User: The target is a KOW domain-containing protein from Ostreococcus mediterraneus.

Target sequence: MGLLRNRKKSATKNETSIKHTSHMVGTIMRTPSALNGCAKSKYEVLHVHDGMARVRPLGMDQELHISVDKLLTVVPAIGGRVRVLKGRCAGSIGKVVELDVRTQKLRVSLENGQDTQESEEKFTFHEVSKLFENSSTD

Starting minibinder sequence: MKYVKVKINGLIVEVEEEMLLELIKIAKRDGYEEIQLAYYDLNDDDPNDIVVGWYRLKDIEILQ

Co-folded model of the target and the binder:
């Protein structure tokens, strides 16, 4: 069951601090609590280096640094866009087509990265995060 | 569907109670240290977003 772990024995601890953290750039992530005393707890991830993320709180101009270990994924409602952060299809972008909060799983219609048609893949909520999108869309 | 308030690292959120209790029960039974929680923060700019994180069992306080 992918919802349970022993952090000291889990390989995902090391994966979070190495390569797979680069895929969170351009996504929205969240902290468990407001780190700087403001009401905002969601951030656009701008850059990740050596276990630290440079982020911008949504709706603000300033930037701050947060340990990647404190960042949580954000899963949008059906129709929202996500990027896959780890595991199968890491780096891919797609739309949420199905959510199951009780099992913490989602189905994503992945956008074609090459010549293949869009495919639907299943992920856990921890494996994806909401794509940051300005007012402009592609 | 019954939601319960939970305090995690100074944050108070609402989690579906049956899901939470089932995960805690299984984790304690099988000796896991952390569970993955998914929840809605109704005070968020987009309350339809689901927030997901790994939390240590000892950091989870169910409020009654």
């Amino acid at each position: 069951m992918g919802l349970l772990r022993n952090r000291k024995k889990s390989a995902t601890k090391n994966e979070t601090s190495i390569k797979h953290t680069s895929h969170m750039v351009g996504t929205i992530m969240r902290t468990p609590s407001a780190l700087n005393g403001c009401a905002k707890s969601k951030y656009e991830v701008l850059h990740v280096h050596d276990g630290m993320a440079r982020v911008r709180p949504l709706g603000m101009d300033q930037e701050l640094h947060i340990s990647v270990d404190k960042l949580l994924t954000v899963v949008p409602a059906i129709g929202g866009r996500v990027r896959v952060l780890k595991g199968r299809c890491a780096g891919s972008i797609g739309k949420v087509v199905e959510l199951d909060v009780r099992t913490q799983k989602l189905r994503v219609s992945l956008e074609n990265g090459q010549d293949t048609q869009e495919s639907e893949e299943k992920f856990t909520f921890h494996e994806v995060s909401k794509l940051f999108e300005n007012s402009s869309t592609d | 569907m019954k939601y319960v308030k939970v305090k995690i690292n100074g944050l108070i959120v609402e989690v579906e109670e049956e899901m939470l209790l089932e995960l805690i029960k299984i984790a304690k039974r099988d000796g896991y240290e952390e569970i993955q929680l998914a929840y809605y923060d109704l005070n968020d700019d987009d309350p339809n977003d689901i927030v997901v994180g790994w939390y240590r069992l000892k950091d989870i306080e169910i409020l009654q």

Model: All structures and binding outcomes discussed here are computed predictions, not measurements.

User: The first round is V52→A. The binder's V52, on its fourth strand, packs against target F125 and pairs backbones with target T73. What happens?

Model: Predicted binding is about the same, so the starting sequence remains the working design. A52 keeps both contacts and adds a backbone hydrogen bond to T73. Backbone pairing needs no particular side chain, which may explain the tolerance.

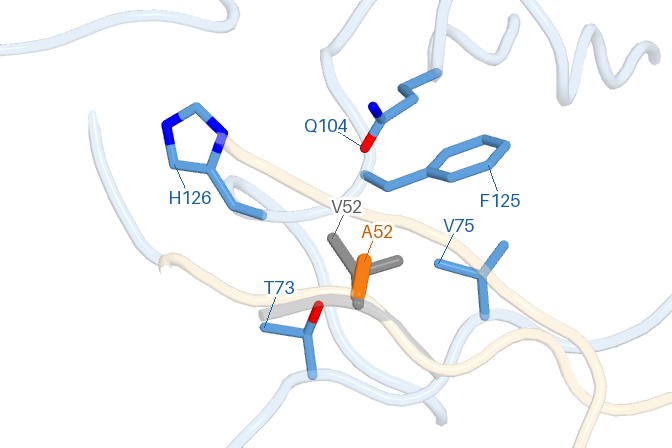
V52→A near target T73 and F125, with the old side chain gray, the new one orange and target residues blue. Dashes in these pictures mark polar contacts in a single prediction; a bond that most other predictions lack is treated as absent in the text.

User: What about L11→A? This leucine, on the binder's second strand, rests against target P32.

Model: The variant is predicted to bind about as well, and is not kept. A11 has no steady target contact, suggesting that touching P32 contributes little.

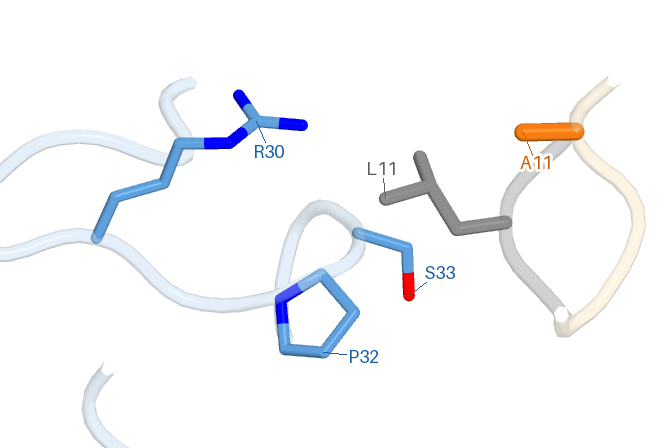
L11→A beside target R30, P32 and S33.

User: And E16→K, on the same strand? The glutamate has no steady contact with the target.

Model: This is a poorer predicted binder, with no reliable pose, so E16 stays. Target R102 lies nearby and might repel a lysine, but no contacts are available to confirm that.

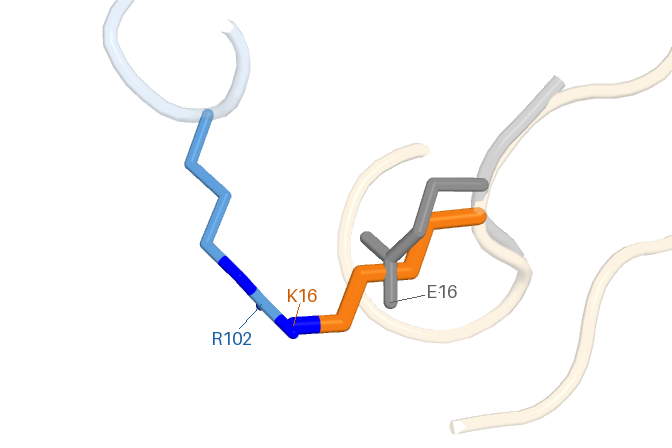
E16→K laid onto the working design's pose, near target R102.

User: How does L11→Q fare, with a polar side chain replacing the leucine against target P32?

Model: It leaves predicted binding essentially unchanged, and the leucine stays. Q11 only grazes P32, again suggesting that a hydrophobic contact here is dispensable.

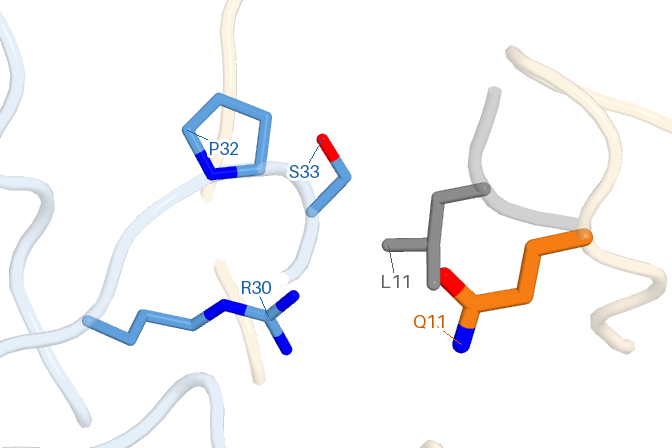
L11→Q with target R30, P32 and S33.

User: Next is Y40→F, on the binder's third strand, where the tyrosine just brushes target V101.

Model: The prediction shows no real difference, and the working design stands. F40 makes no steady target contact. The tyrosine's hydroxyl apparently does little for this interface.

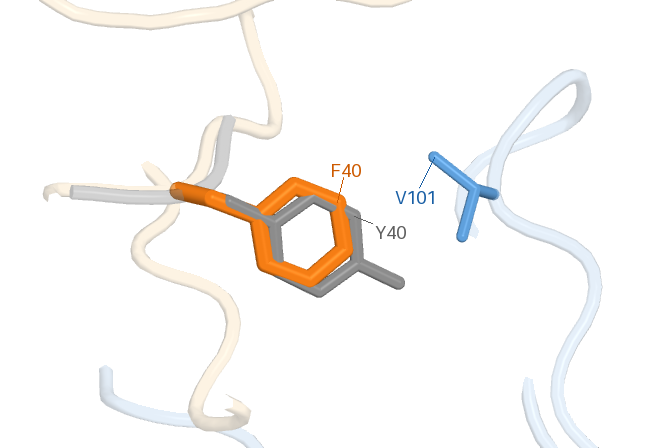
Y40→F near target V101.

User: What does V52→T do to the position that pairs with target T73 and packs against F125?

Model: It is predicted to bind much as before, and is not adopted. T52 still meets F125, though the T73 pairing drops out, and binder I50 picks up target L99. Threonine has nearly valine's shape, which probably preserves the packing.

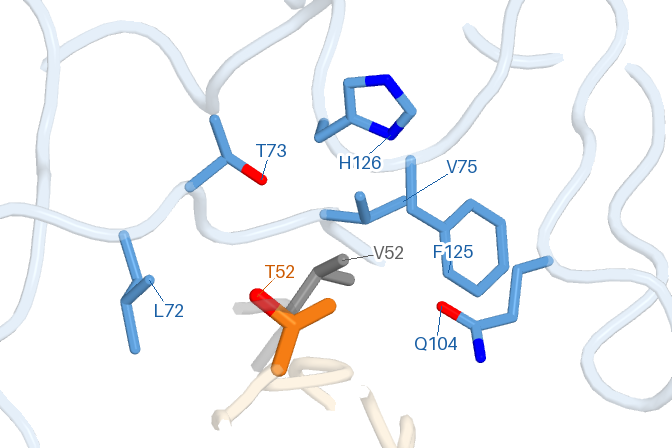
V52→T among target T73, V75, F125 and H126.

User: Now M19→Q, in the binder's helix. The methionine lightly touches target V101, R102 and Q104.

Model: This is a better predicted binder and becomes the working design. Q19 packs against target Q104 and hydrogen-bonds to it, while binder E18 comes to rest on target R102. An amide can both donate and accept hydrogen bonds, so it likely suits this polar patch better than methionine does.

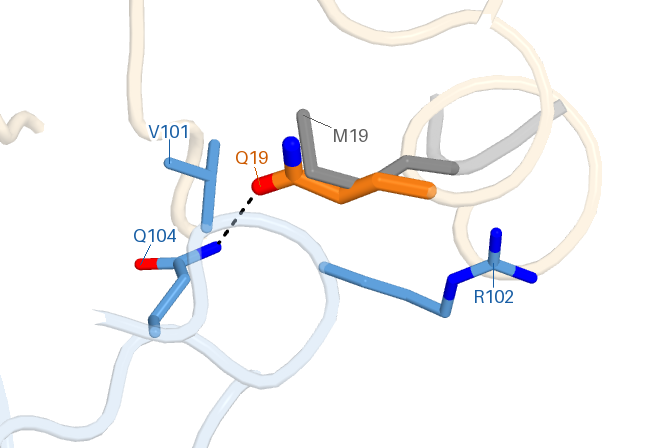
M19→Q facing target V101, R102 and Q104.

User: What about A38→N? This third-strand alanine packs against target Q104 and F125.

Model: The variant is predicted to bind far worse and is discarded. No dependable pose emerges, so the reason is an inference: alanine probably fills a tight space where a larger, polar side chain cannot fit.

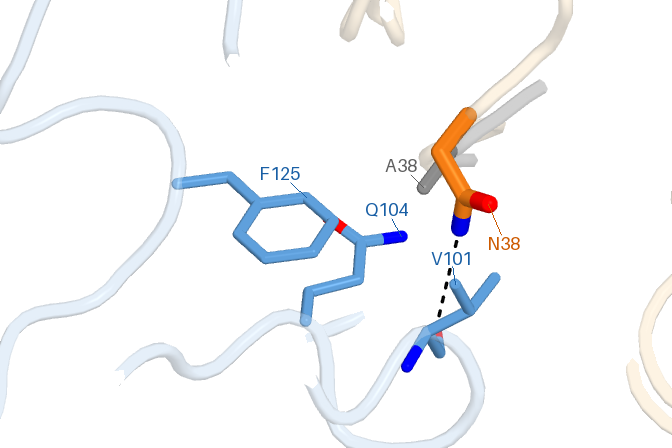
A38→N with target V101, Q104 and F125.

User: And E34→K, on the same strand? The glutamate packs against target R5, forms a salt bridge with it and pairs with its backbone.

Model: The substitution is predicted to destabilize the complex, so E34 stays. K34 has no steady target contact, and binder I26 also loses target L4. A positive charge facing R5 and nearby R7 likely loosens the hold on the target's N-terminal segment.

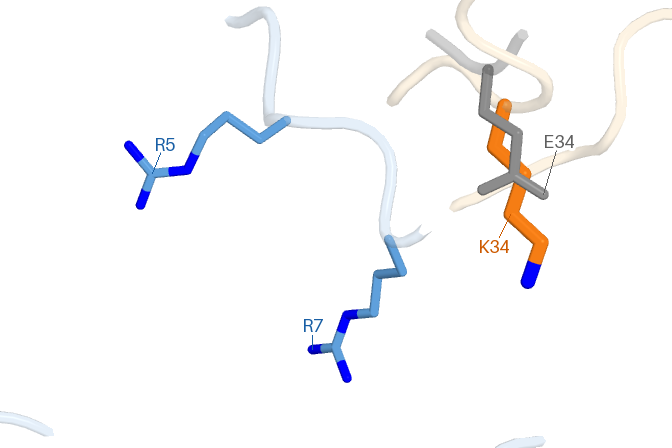
E34→K beside target R5 and R7.

User: This round tries Q19→L. The glutamine packs against target Q104 and hydrogen-bonds to it.

Model: With leucine the design is predicted to bind worse, and Q19 is retained. L19 packs against target R102 instead, and binder E18 loses its contact there. Like the original methionine, leucine lacks an amide for hydrogen bonding, which plausibly accounts for the decline.

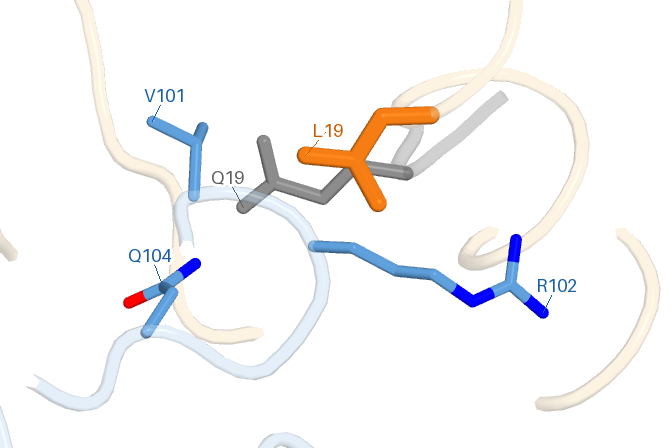
Q19→L near target V101, R102 and Q104.

User: What comes of L11→E? In the working design, the leucine only skims target R30 and P32.

Model: Predicted binding holds level, and the substitution is dropped. E11 finds no steady partner, even with R30 nearby. Small, polar and acidic replacements all behave alike, so the position appears peripheral.

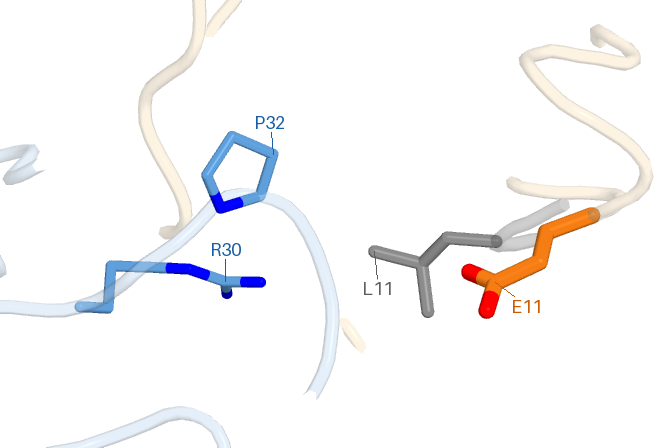
L11→E next to target R30 and P32.

User: Next is Q36→R, on the third strand. The glutamine pairs backbones with target L3, packs against L3 and H126, and has a backbone hydrogen bond to Q104.

Model: Arginine is predicted to stabilize the complex and joins Q19 in the working design. R36 keeps those contacts and adds side-chain hydrogen bonds to target Q104 and H126. Its length and hydrogen-bond donors probably help it bridge these parts of the target. Elsewhere, binder D44 gains a salt bridge to target R30.

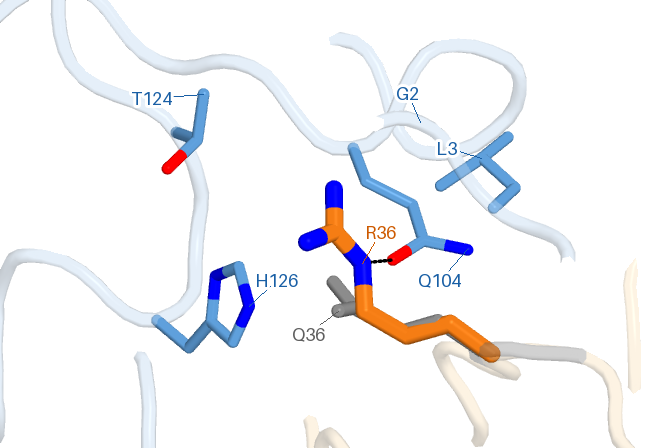
Q36→R among target G2, L3, Q104 and H126.

User: How about V52→S? The valine still pairs with the backbone of target T73 and packs against F125.

Model: The result is a poorer predicted binder, so valine stays. S52 touches F125 but loses the T73 pairing and hydrogen-bonds to target Q104, while binder R36 loses its side-chain bonds to Q104 and H126. Since alanine and threonine are tolerated earlier, the cause may be interference with R36 rather than size or polarity alone.

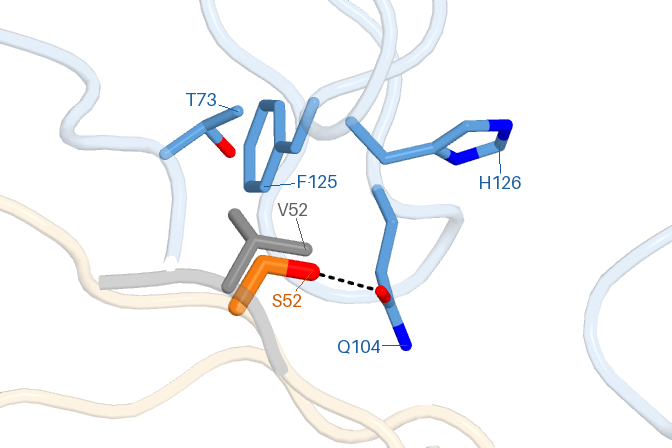
V52→S with target T73, Q104, F125 and H126.

User: What does L37→D do? This third-strand leucine makes only faint contact with target Q104.

Model: It is predicted to destabilize the complex severely, yields no trustworthy pose and is rejected. So faint a contact does not explain that. The leucine may support the binder's own fold, and aspartate is poorly suited both to strands and to burial.

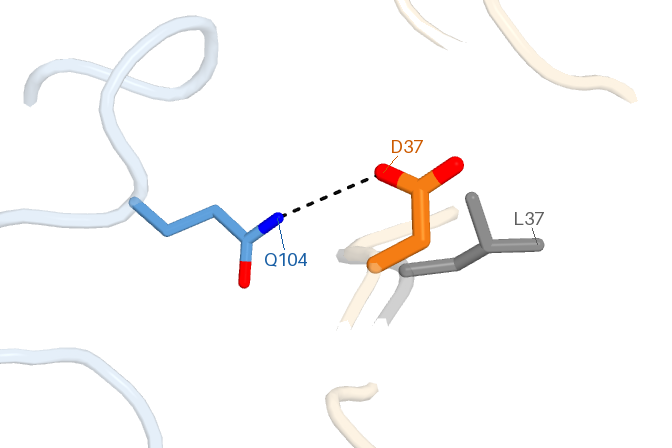
L37→D near target Q104.

User: And Q19→E? In the current model, the glutamine packs against target R102 and hydrogen-bonds to its backbone.

Model: This variant is a far poorer predicted binder, without a credible pose, and Q19 remains. An acid might seem a natural partner for R102, but glutamate cannot donate a hydrogen bond as glutamine does. That loss, or charge crowding with binder E16 and E18, could be responsible.

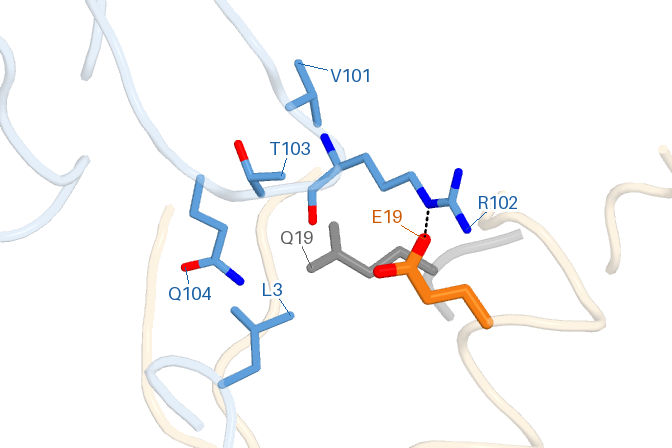
Q19→E beside target V101, R102 and Q104.

User: Now W54→M, on the fourth strand, where the tryptophan lies against target L3, L4 and R5.

Model: Methionine is predicted to bind better and is carried forward. M54 packs only against R5, binder E33 loses its hydrogen bonds to the target's R5 to R7 stretch, and binder D45 gains packing against target K40. These contacts do not explain the improvement. Perhaps a slimmer, flexible side chain fits more easily beside the target's N-terminal segment.

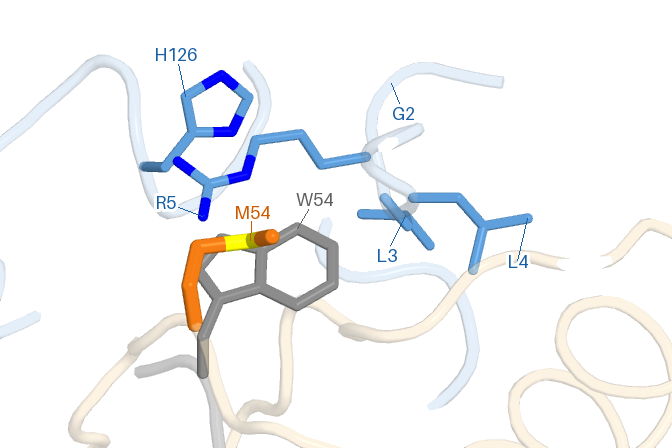
W54→M with target L3, L4, R5 and H126.

User: What happens to V52→S with M54 in place? The valine now packs against target F125 and H126 and pairs backbones with T73.

Model: Here predicted binding hardly moves, and the working design keeps valine. S52 preserves all those contacts, and binder E33 and E34 gain backbone bonds to target R5. Serine's effect seems to depend on its surroundings: this time it holds the T73 pairing and forms no bond to Q104.

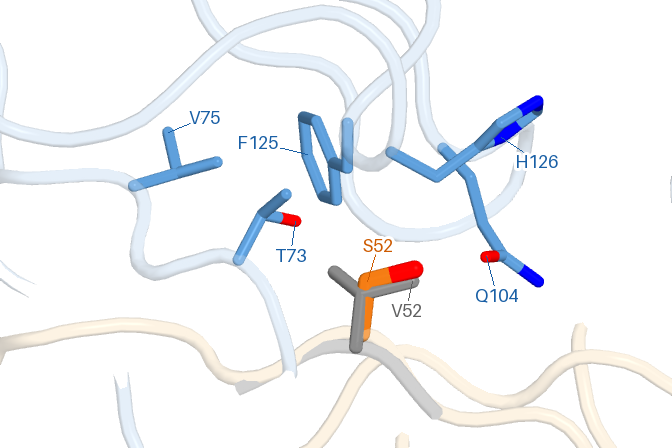
V52→S near target T73, V75, F125 and H126.

User: What about D45→P, in the binder's acidic loop? The aspartate packs against target K40 and forms a salt bridge with it.

Model: Proline gives a better predicted binder and enters the working design. P45 has no steady target contact. Binder D46 gains a salt bridge to target K42, while binder D49 stops packing against that lysine. Proline restricts the backbone and may hold the loop in a shape that presents its other aspartates well, outweighing the lost K40 bridge.

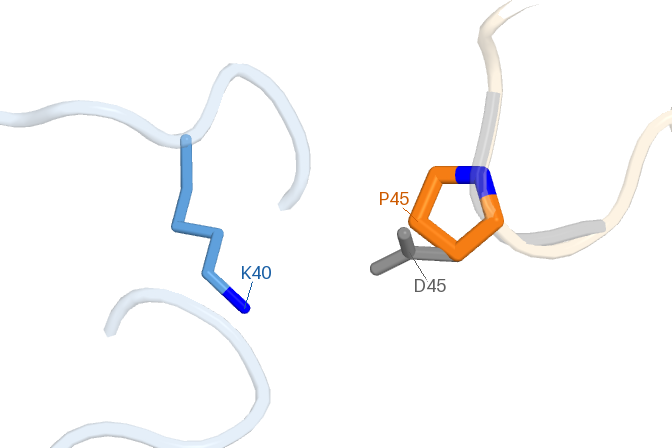
D45→P beside target K40.

User: Which design comes out best overall?

Model: It is the one carrying M19→Q + Q36→R + W54→M + D45→P. It is predicted to bind far better than the starting design, and its interface is modelled with confidence.

Final sequence: MKYVKVKINGLIVEVEEEQLLELIKIAKRDGYEEIRLAYYDLNDPDPNDIVVGMYRLKDIEILQ

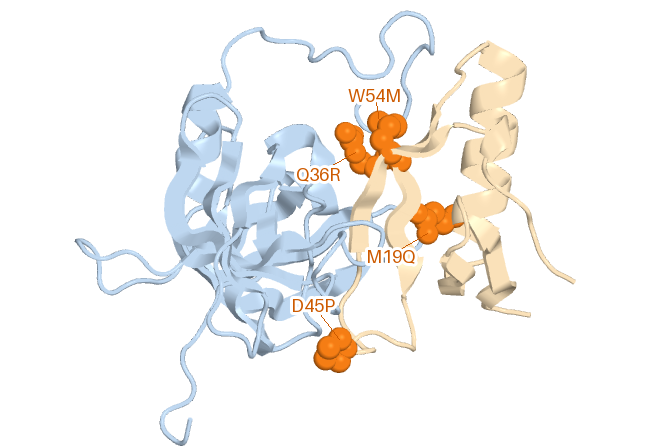
The whole final complex, with the target pale blue, the binder pale orange and side chains that differ from the start as orange spheres.

User: So what does this target want from a binder?

Model: The predictions favor backbone pairing supported by well-placed polar side chains. Binder E33, E34 and R36 pair with the target's N-terminal segment at R5 and L3, while binder I50 and V52 pair with target V75 and T73.

Around target R102, Q104, F125 and H126, they favor a neutral amide at binder position 19, arginine at 36 and a small residue such as alanine at 38. Valine serves at 52, where alanine and threonine are tolerated but serine depends on context. At 54, methionine is preferred to tryptophan.

The target's basic residues mostly meet acids. Binder E34 faces R5, E16 and E18 lie against R102, and D41, D44, D46 and D49 engage the patch of R30, K42 and K130. Not every salt bridge is needed, as proline is favored at 45. Position 11 accepts varied side chains, and 40 can lose its hydroxyl.

The predictions argue against lysine at 16 or 34 and leucine at 19, and most strongly against glutamate at 19, aspartate at 37 and asparagine at 38.